Antibody Fv substitutions against a DUF960 protein

The target, a DUF960 domain-containing protein from Mycoplasmatota, or possibly one domain of it: MMKHKCTFSRSTRYLTRGISETVPLEIQIFMWSEIDKVVVAEQVDYLQVFEFKVKENHIEIEHRQEDPAYKKVHKVKKLNDYISLDQIKVFVIDDIDHSTMLLSSEY

The starting antibody Fv: VH: EVQLVESGGGVVQPGRSLRLSCAASGFTFSKRGMHWVRQAPGRGLEWVAVISKDGSEKHYVDSVKGRFTISRDNSKNTLYLQMNSLRAEDTAVYFCASQLQYNPYYLYYWGQGTLVTVSS VL: DIQMTQSPSSLSASVGDRVTITCRASQSVEYLLNWYQQKPGKAPNLLIFAIFLHLSGVPSRFSGSGSGTEFTLTISSLQPEDFAAYYCLQSLGYPWTFGQGTRLEIK

Predicted structure:
């Protein structure tokens, strides 16, 4: 049986209410663009994880997946609205005909 | 359940004033920018005004500047639109709408609208 | 002011048809382009934001695309409940501006 090929198709990307309420739009777009890079490289897991830590002058965004193993940490300029992101974990899950970005607390 | 309920619409003569209210419930009102959008009968949507969550920043469409004032009372969870020097072209259904706390780029919650008719 | 020109102004189509609605901006609106559906006598509902992102509950037959100044909303297979008015909205700059709207009617 062939494994499902994860595409995270741009035409069927969904967000939960929790994401809409908590994550600034530019950060949502950033996360989707980082997934696009992994999809283009054809080394993509169906589960993408983003974890946020707010620091004094910036935020750290860790993007990771389990198989194949991948981790990259980004430093992004901190804005006032980004305080909501501290200690938040975001999942993006490819479910064949669509993908969904959600808070780990919504899983 | 989030609700936005407009009131204060009615029929008035040109040159008169009306004050619209929008009562909010089901979310933290004081953390959200609020907007008024209007729709003339049989016509499209027109953005009218916005007020920031703390009331410090306000913007208006040019056609209402100097005549309309948007305001809010966060202790009462209420948005207002004071409409002075009303004109026939102000005739519309007026909707209040809310941004999200951390996403101020679209109108997520909407009221049902209240009709303002300006005619002699 | 950023002007949004929406076309067509009205459209007749049958259940099952594919339809496309276009908005053009007088200057770049970046990714701050949103699509609303409005049924008669009701408030608008947000369908698509940031050009192509879906809220939970929006049918997958709706898709958005475009960039900068030209944007499209596509309904891949019309359903009876899709006959409504559709508006694009730019939210890059004040005053925010809607397109003129597209009334989609049953043929």
């Amino acid at each position: 049986m062939m494994k499902h090929k994860c595409t995270f198709s741009r035409s069927t990307r969904y967000l939960t209410r929790g994401i809409s309420e908590t994550v600034p739009l530019e950060i949502q777009i950033f996360m989707w663009s980082e997934i696009d890079k992994v999809v283009v490289a054809e080394q993509v897991d169906y589960l993408q994880v983003f974890e946020f830590k707010v620091k004094e002058n910036h935020i750290e965004i860790e993007h990771r997946q389990e198989d194949p193993a991948y981790k990259k940490v980004h430093k992004v300029k901190k804005l006032n609205d980004y305080i909501s992101l501290d200690q938040i974990k975001v999942f993006v899950i490819d479910d064949i005909d669509h993908s969904t970005m959600l808070l780990s607390s919504e899983y | 359940e989030v609700q936005l309920v407009e009131s204060g619409g009615g029929v008035v003569q040109p040159g008169r004033s009306l004050r619209l209210s929008c009562a909010a419930s089901g979310f933290t009102f004081s953390k959200r920018g609020m907007h008024w959008v209007r729709q003339a009968p049989g016509r499209g949507l027109e953005w009218v005004a916005v007020i920031s969550k703390d009331g410090s920043e306000k913007h208006y469409v040019d056609s209402v500047k100097g005549r309309f004032t948007i305001s809010r009372d966060n202790s009462k969870n209420t948005l207002y639109l004071q409409m002075n020097s009303l004109r026939a072209e102000d005739t519309a259904v007026y909707f209040c709408a809310s941004q999200l706390q951390y996403n101020p780029y679209y109108l997520y919650y909407w009221g049902q609208g209240t009709l303002v008719t300006v005619s002699s | 002011d950023i002007q949004m020109t929406q076309s067509p102004s009205s459209l007749s189509a049958s259940v099952g048809d594919r339809v496309t609605i276009t908005c053009r901006a007088s200057q770049s609106v970046e990714y701050l382009l949103n699509w609303y559906q409005q049924k008669p006598g009701k408030a608008p509902n947000l369908l698509i934001f940031a050009i192509f992102l879906h809220l939970s509950g929006v049918p997958s037959r709706f898709s958005g695309s475009g960039s900068g100044t030209e944007f499209t909303l596509t309904i891949s297979s019309l359903q009876p409940e899709d006959f409504a008015a559709y508006y694009c909205l730019q939210s890059l700059g004040y005053p925010w501006t809607f397109g003129q709207g597209t009334r989609l009617e049953i043929k």

The site on the target spans a strand from Arg13 to Leu15, the adjoining loops, and a largely helical stretch from Arg17 to Trp32, with Asp81 and Ser84 at its edge. Light-chain CDR-L2 pairs with the strand, while heavy-chain CDR-H3 lies over target Ser20 to Leu25. Residues are numbered sequentially along each chain, not by an antibody convention.

All structures and effects here are a model's predictions, unverified by experiment. Each variant is made from the parent sequence, the best design so far, and compared with it.

1. What does heavy-chain p.Asn103Ser / light-chain p.His54Lys do? The pair is predicted to stabilize the complex and becomes the parent sequence. In CDR-H3, serine gives up asparagine's hydrogen bonds to the backbone of target Ser20, Val23 and Leu25, but neighboring Tyr102 gains a backbone bond to that leucine. In CDR-L2, Lys54 loses histidine's side-chain bond to target Arg13 yet keeps the strand pairing. Heavy-chain Tyr108 and light-chain Leu55 newly pack against target Arg17 and Leu15, respectively. The loops may settle more favorably, though neither substitution can be credited alone.

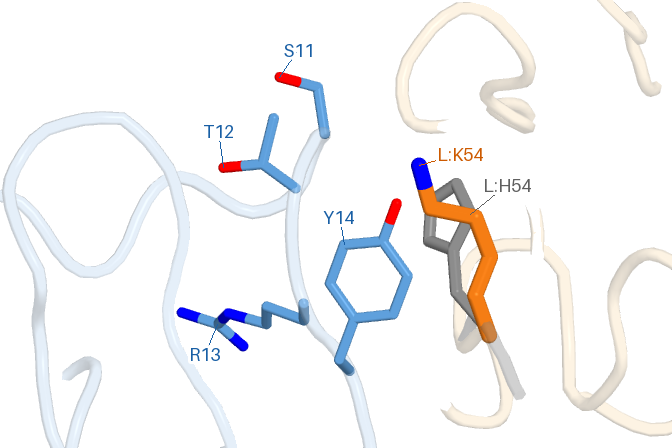
Light-chain p.His54Lys beside target Ser11 to Tyr14, with the old side chain gray, the new one orange and the target blue. In every panel, a dashed line is a polar contact in that particular model; some don't hold up in repeat predictions, and the text doesn't count them.

2. How does light-chain p.Ala50Trp / p.Ser56Phe fare? Computed binding goes down sharply, and the parent sequence stays. Trp50 fills in against target Leu25 and Ile29, which alanine only grazes, but Phe56 cannot replace serine's side-chain hydrogen bond to the target Leu15 backbone. Light-chain Tyr31 and Phe52 and heavy-chain Tyr108 also lose packing, so the added bulk may displace its neighbors.

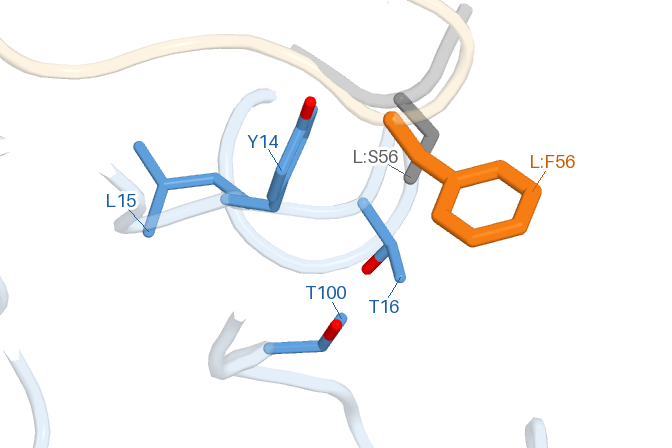
Light-chain p.Ser56Phe with target Tyr14, Leu15, Thr16 and Thr100.

3. What follows from light-chain p.Leu32Lys? This variant is a poorer predicted binder and is dropped. The CDR-L1 leucine brushes target Leu25, whereas lysine makes no lasting contact. So slight a contact explains little, though a charge may be unwelcome beside this hydrophobic patch.

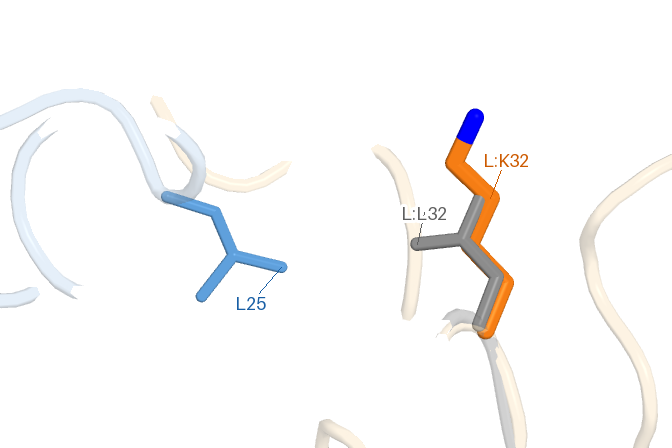
Light-chain p.Leu32Lys near target Leu25.

4. And heavy-chain p.Tyr106Trp / light-chain p.Ser56Met? Together they are predicted to destabilize the complex and are not kept. Trp106 trades a faint contact with target Ser20 for packing on Leu25, and Met56 rests against target Tyr14 and Thr16. Serine's side-chain bond to the target Leu15 backbone is again lost, a plausible cost, although the tryptophan could also be responsible.

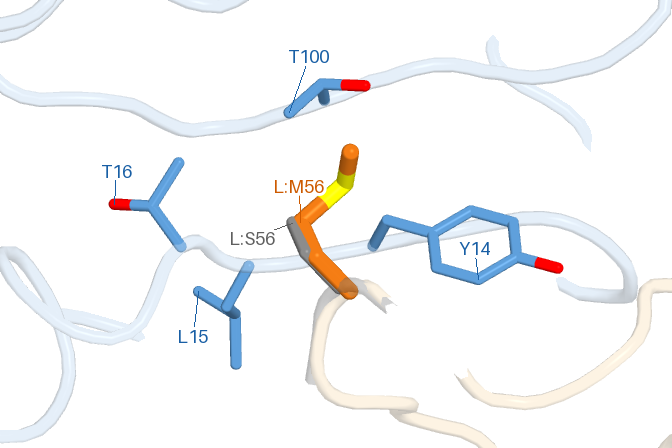
Light-chain p.Ser56Met with target Tyr14, Leu15, Thr16 and Thr100.

5. What happens with heavy-chain p.Ser103Pro / p.Tyr105Phe / p.Tyr106Phe? Computed binding falls steeply, and the variant is discarded. In the parent sequence, Tyr105 lies against target Leu25 while the other two residues only skim the surface. The variant cannot be placed reliably, so its contacts are unknown. Proline may distort CDR-H3, but the missing hydroxyls could matter too.

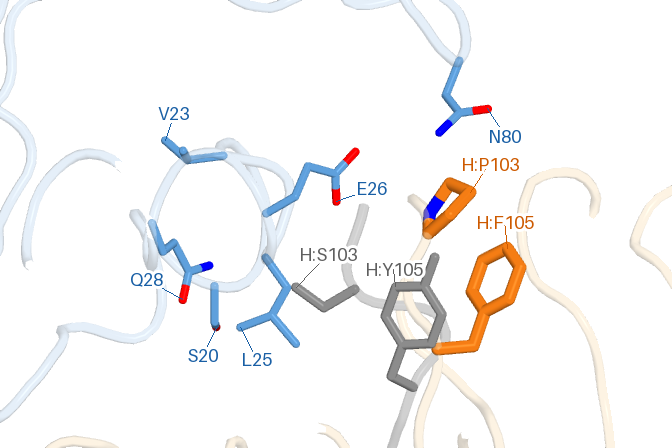
Heavy-chain p.Ser103Pro / p.Tyr105Phe, laid onto the earlier design's pose, near target Ser20, Val23, Leu25 and Gln28.

6. What is the effect of heavy-chain p.Tyr105His? Predicted binding is essentially unchanged, and tyrosine stays. Histidine also packs against target Leu25, suggesting that a smaller flat ring can do the job.

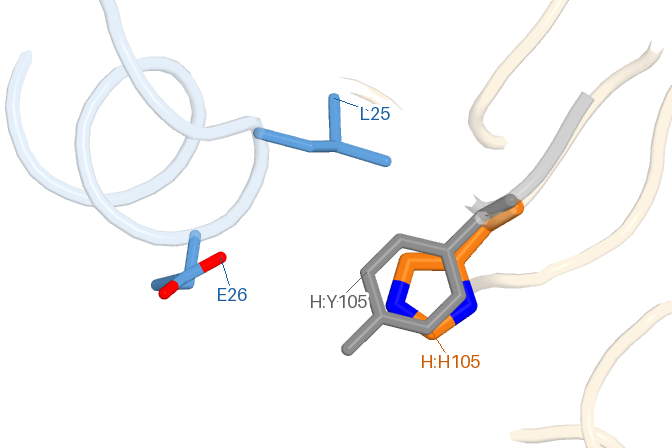
Heavy-chain p.Tyr105His beside target Leu25 and Glu26.

7. How does heavy-chain p.Tyr102Trp / p.Tyr108Trp / light-chain p.Ala50Thr compare? It is a far poorer predicted binder and is set aside. Beforehand, Tyr102 covers target Glu21, Thr22 and Pro24, Tyr108 leans on target Arg17, and Ala50 sits close to target Leu25 and Ile29. Afterward, no trustworthy arrangement emerges. Every substitution adds bulk, so crowding is possible, but no single cause can be identified.

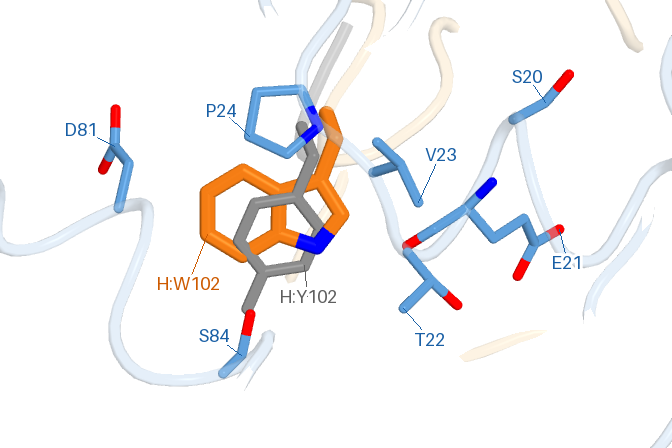
Heavy-chain p.Tyr102Trp with target Ser20 to Pro24, Asp81 and Ser84.

8. What comes of light-chain p.Phe52Gln? Computed binding goes up, making this the parent sequence. The CDR-L2 phenylalanine packs against target Arg10 and Arg13, while glutamine keeps only Arg10. Heavy-chain Tyr108 also loosens from target Arg17. These losses do not explain the gain, but an oily ring may be a poor match for such charged surroundings.

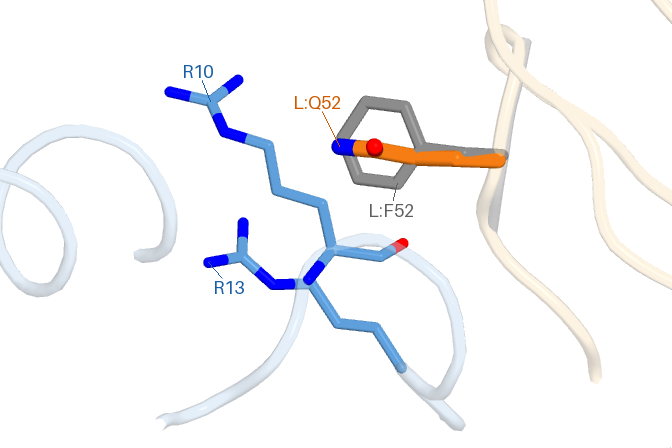
Light-chain p.Phe52Gln beside target Arg10 and Arg13.

9. What about heavy-chain p.Tyr108Asp? It is predicted to stabilize the complex and is carried forward. Where tyrosine now hardly reaches target Arg17, aspartate forms a salt bridge, and heavy-chain Ser103 gains hydrogen bonds to the backbone of target Val23 and Leu25. The charge pairing probably outweighs the costs: heavy-chain Arg32 comes near the like-charged Arg17, Tyr109 loses its bond to that arginine, and Tyr102 releases target Glu21 and Leu25.

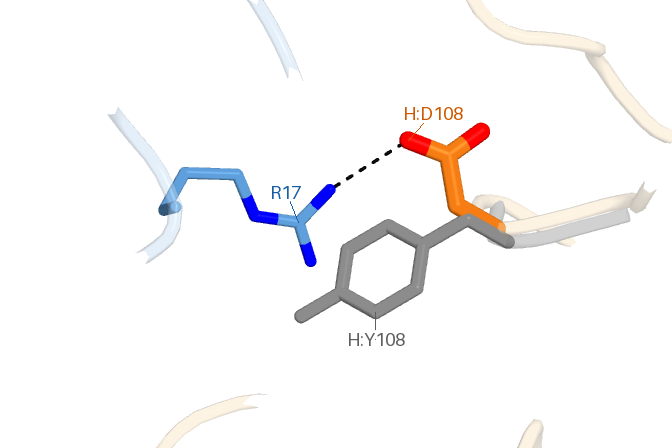
Heavy-chain p.Tyr108Asp with target Arg17.

10. Where does heavy-chain p.Tyr105Ile lead? It is predicted to destabilize the complex severely, so tyrosine remains. Isoleucine still contacts target Leu25, but heavy-chain Ser103 loses its bonds to the target backbone and light-chain Ala50 loses its packing on that leucine. Contacts regained by heavy-chain Tyr102 and light-chain Leu55 do not compensate. Since histidine is tolerated, ring shape seems to count for more than hydrophobicity.

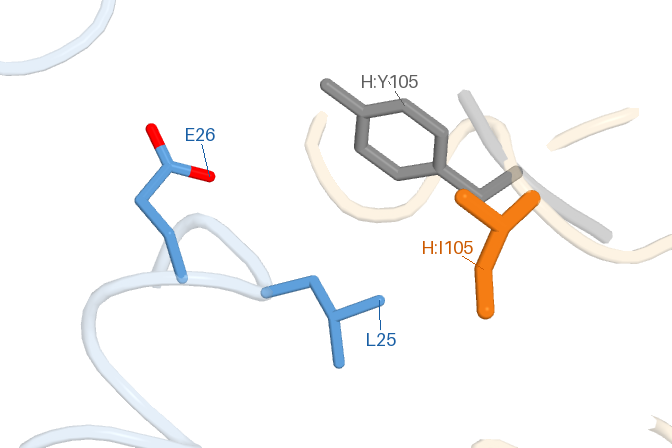
Heavy-chain p.Tyr105Ile beside target Leu25 and Glu26.

11. What does light-chain p.Gln52Ala do? Computed binding holds about level, and glutamine is retained. In the present parent sequence, glutamine only brushes target Arg10 and Arg13, as does alanine. The earlier gain here therefore probably comes from removing phenylalanine rather than adding an amide.

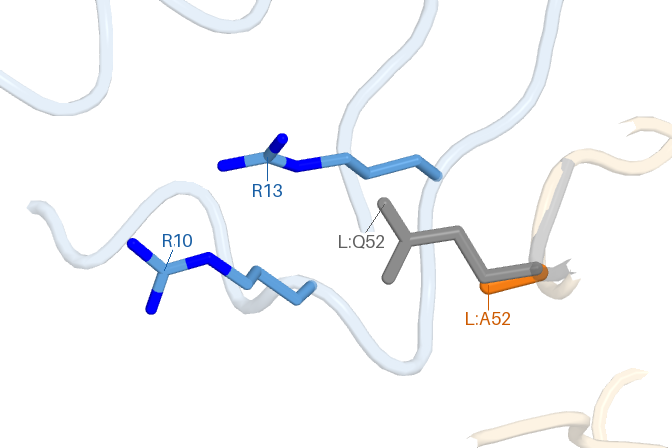
Light-chain p.Gln52Ala beside target Arg10 and Arg13.

12. How does light-chain p.Phe49Glu turn out? The variant is a much poorer predicted binder and is not adopted. This framework phenylalanine spans target Leu15 and Leu25, but glutamate reaches only Leu15. Light-chain Leu53 loses that leucine as Leu55 gains it, and heavy-chain Tyr109 slips off target Arg17. Placing a carboxylate among hydrophobic side chains is likely costly.

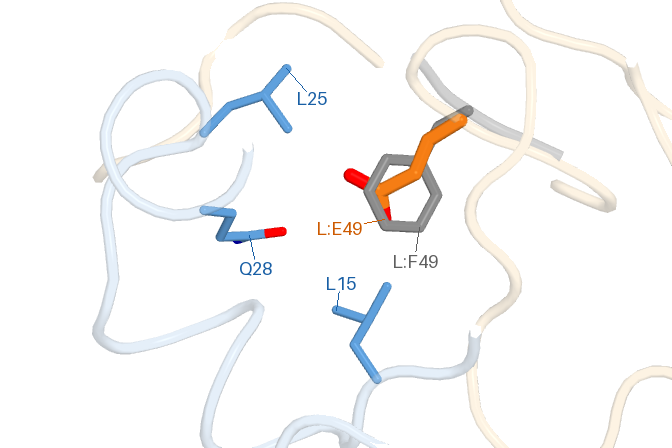
Light-chain p.Phe49Glu with target Leu15, Leu25 and Gln28.

13. What results from heavy-chain p.Gln99Tyr / p.Leu100Pro / p.Tyr102Phe? This is a better predicted binder and takes over as the parent sequence. Position 99 has no lasting target contact either way, and Pro100 largely gives up leucine's packing on target Ser20. Phe102 keeps target Thr22, Pro24 and Asp81 but loses Ser84, while heavy-chain Ser103 loses its bond to target Val23. The contacts do not account for the improvement. Proline might stiffen CDR-H3 usefully, but the three effects cannot be separated.

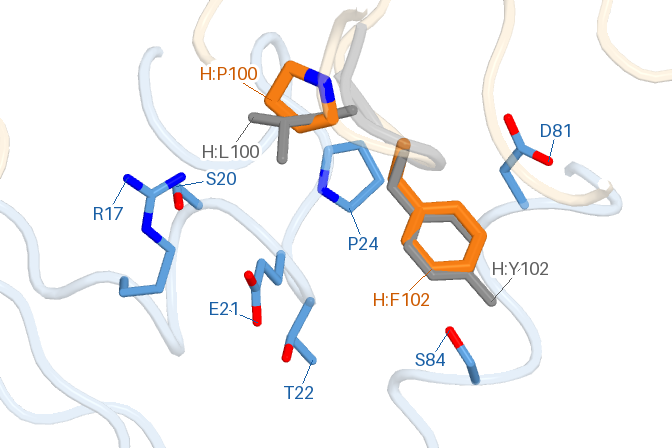
Heavy-chain p.Tyr102Phe / p.Leu100Pro with target Arg17, Ser20 to Thr22, Pro24, Asp81 and Ser84.

14. And heavy-chain p.Phe102Leu / p.Tyr109Pro? Computed binding goes down, leaving the parent sequence in place. Leu102 keeps the ring's contacts and adds target Val23 and a backbone bond to Leu25. Pro109, however, loses tyrosine's light contact with target Arg17 and Glu21, and heavy-chain Ser103 releases target Leu25. Either substitution might have shifted the loop.

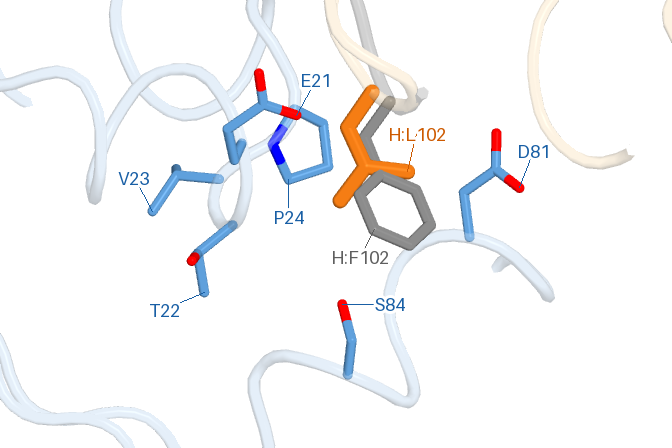
Heavy-chain p.Phe102Leu with target Glu21 to Pro24, Asp81 and Ser84.

15. What does heavy-chain p.Phe102His bring? Predicted binding is about the same, and phenylalanine stays. Histidine covers the same target residues, Thr22, Pro24 and Asp81, and adds a hydrogen bond to the aspartate. That bond may merely repay the cost of taking a polar ring out of water.

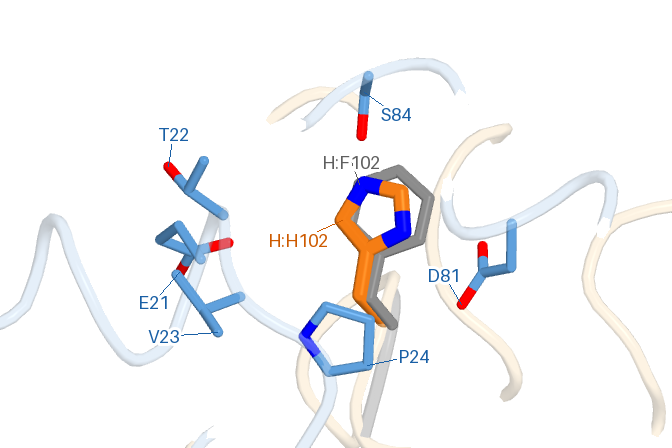
Heavy-chain p.Phe102His with target Glu21 to Pro24, Asp81 and Ser84.

The best design overall is variant 13, a far better predicted binder than the start, with a confidently modelled interface. It carries heavy-chain p.Gln99Tyr / p.Leu100Pro / p.Tyr102Phe / p.Asn103Ser / p.Tyr108Asp and light-chain p.Phe52Gln / p.His54Lys.

Its sequence: VH: EVQLVESGGGVVQPGRSLRLSCAASGFTFSKRGMHWVRQAPGRGLEWVAVISKDGSEKHYVDSVKGRFTISRDNSKNTLYLQMNSLRAEDTAVYFCASYPQFSPYYLDYWGQGTLVTVSS VL: DIQMTQSPSSLSASVGDRVTITCRASQSVEYLLNWYQQKPGKAPNLLIFAIQLKLSGVPSRFSGSGSGTEFTLTISSLQPEDFAAYYCLQSLGYPWTFGQGTRLEIK

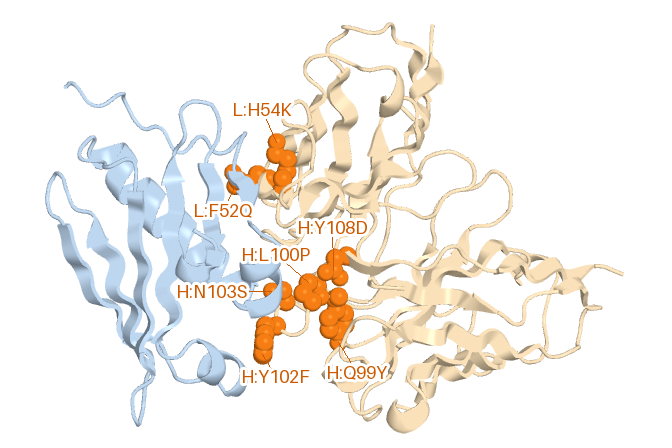
The whole final complex, with the target pale blue, the binder pale orange and the side chains that differ from the start as orange spheres.

What, then, does this target want? Around target Leu15 and Leu25, the predictions favor a hydrophobic cluster including light-chain Tyr31, Phe49 and Leu53, with a flat ring, tyrosine or histidine, at heavy-chain 105. They favor aspartate at heavy-chain 108 opposite target Arg17, phenylalanine or histidine at heavy-chain 102 over target Thr22 and Pro24, and glutamine or alanine at light-chain 52. Light-chain Lys54 and Ser56 pair with the target strand, supported by framework Val58 and Ser60, while heavy-chain Ser103 bonds to the target Leu25 backbone.

The predictions argue against glutamate at light-chain 49, lysine at light-chain 32 and isoleucine at heavy-chain 105. Larger residues at light-chain 50 and 56 and proline at heavy-chain 103 or 109 also look unfavorable, though these are seen only in combination with other substitutions.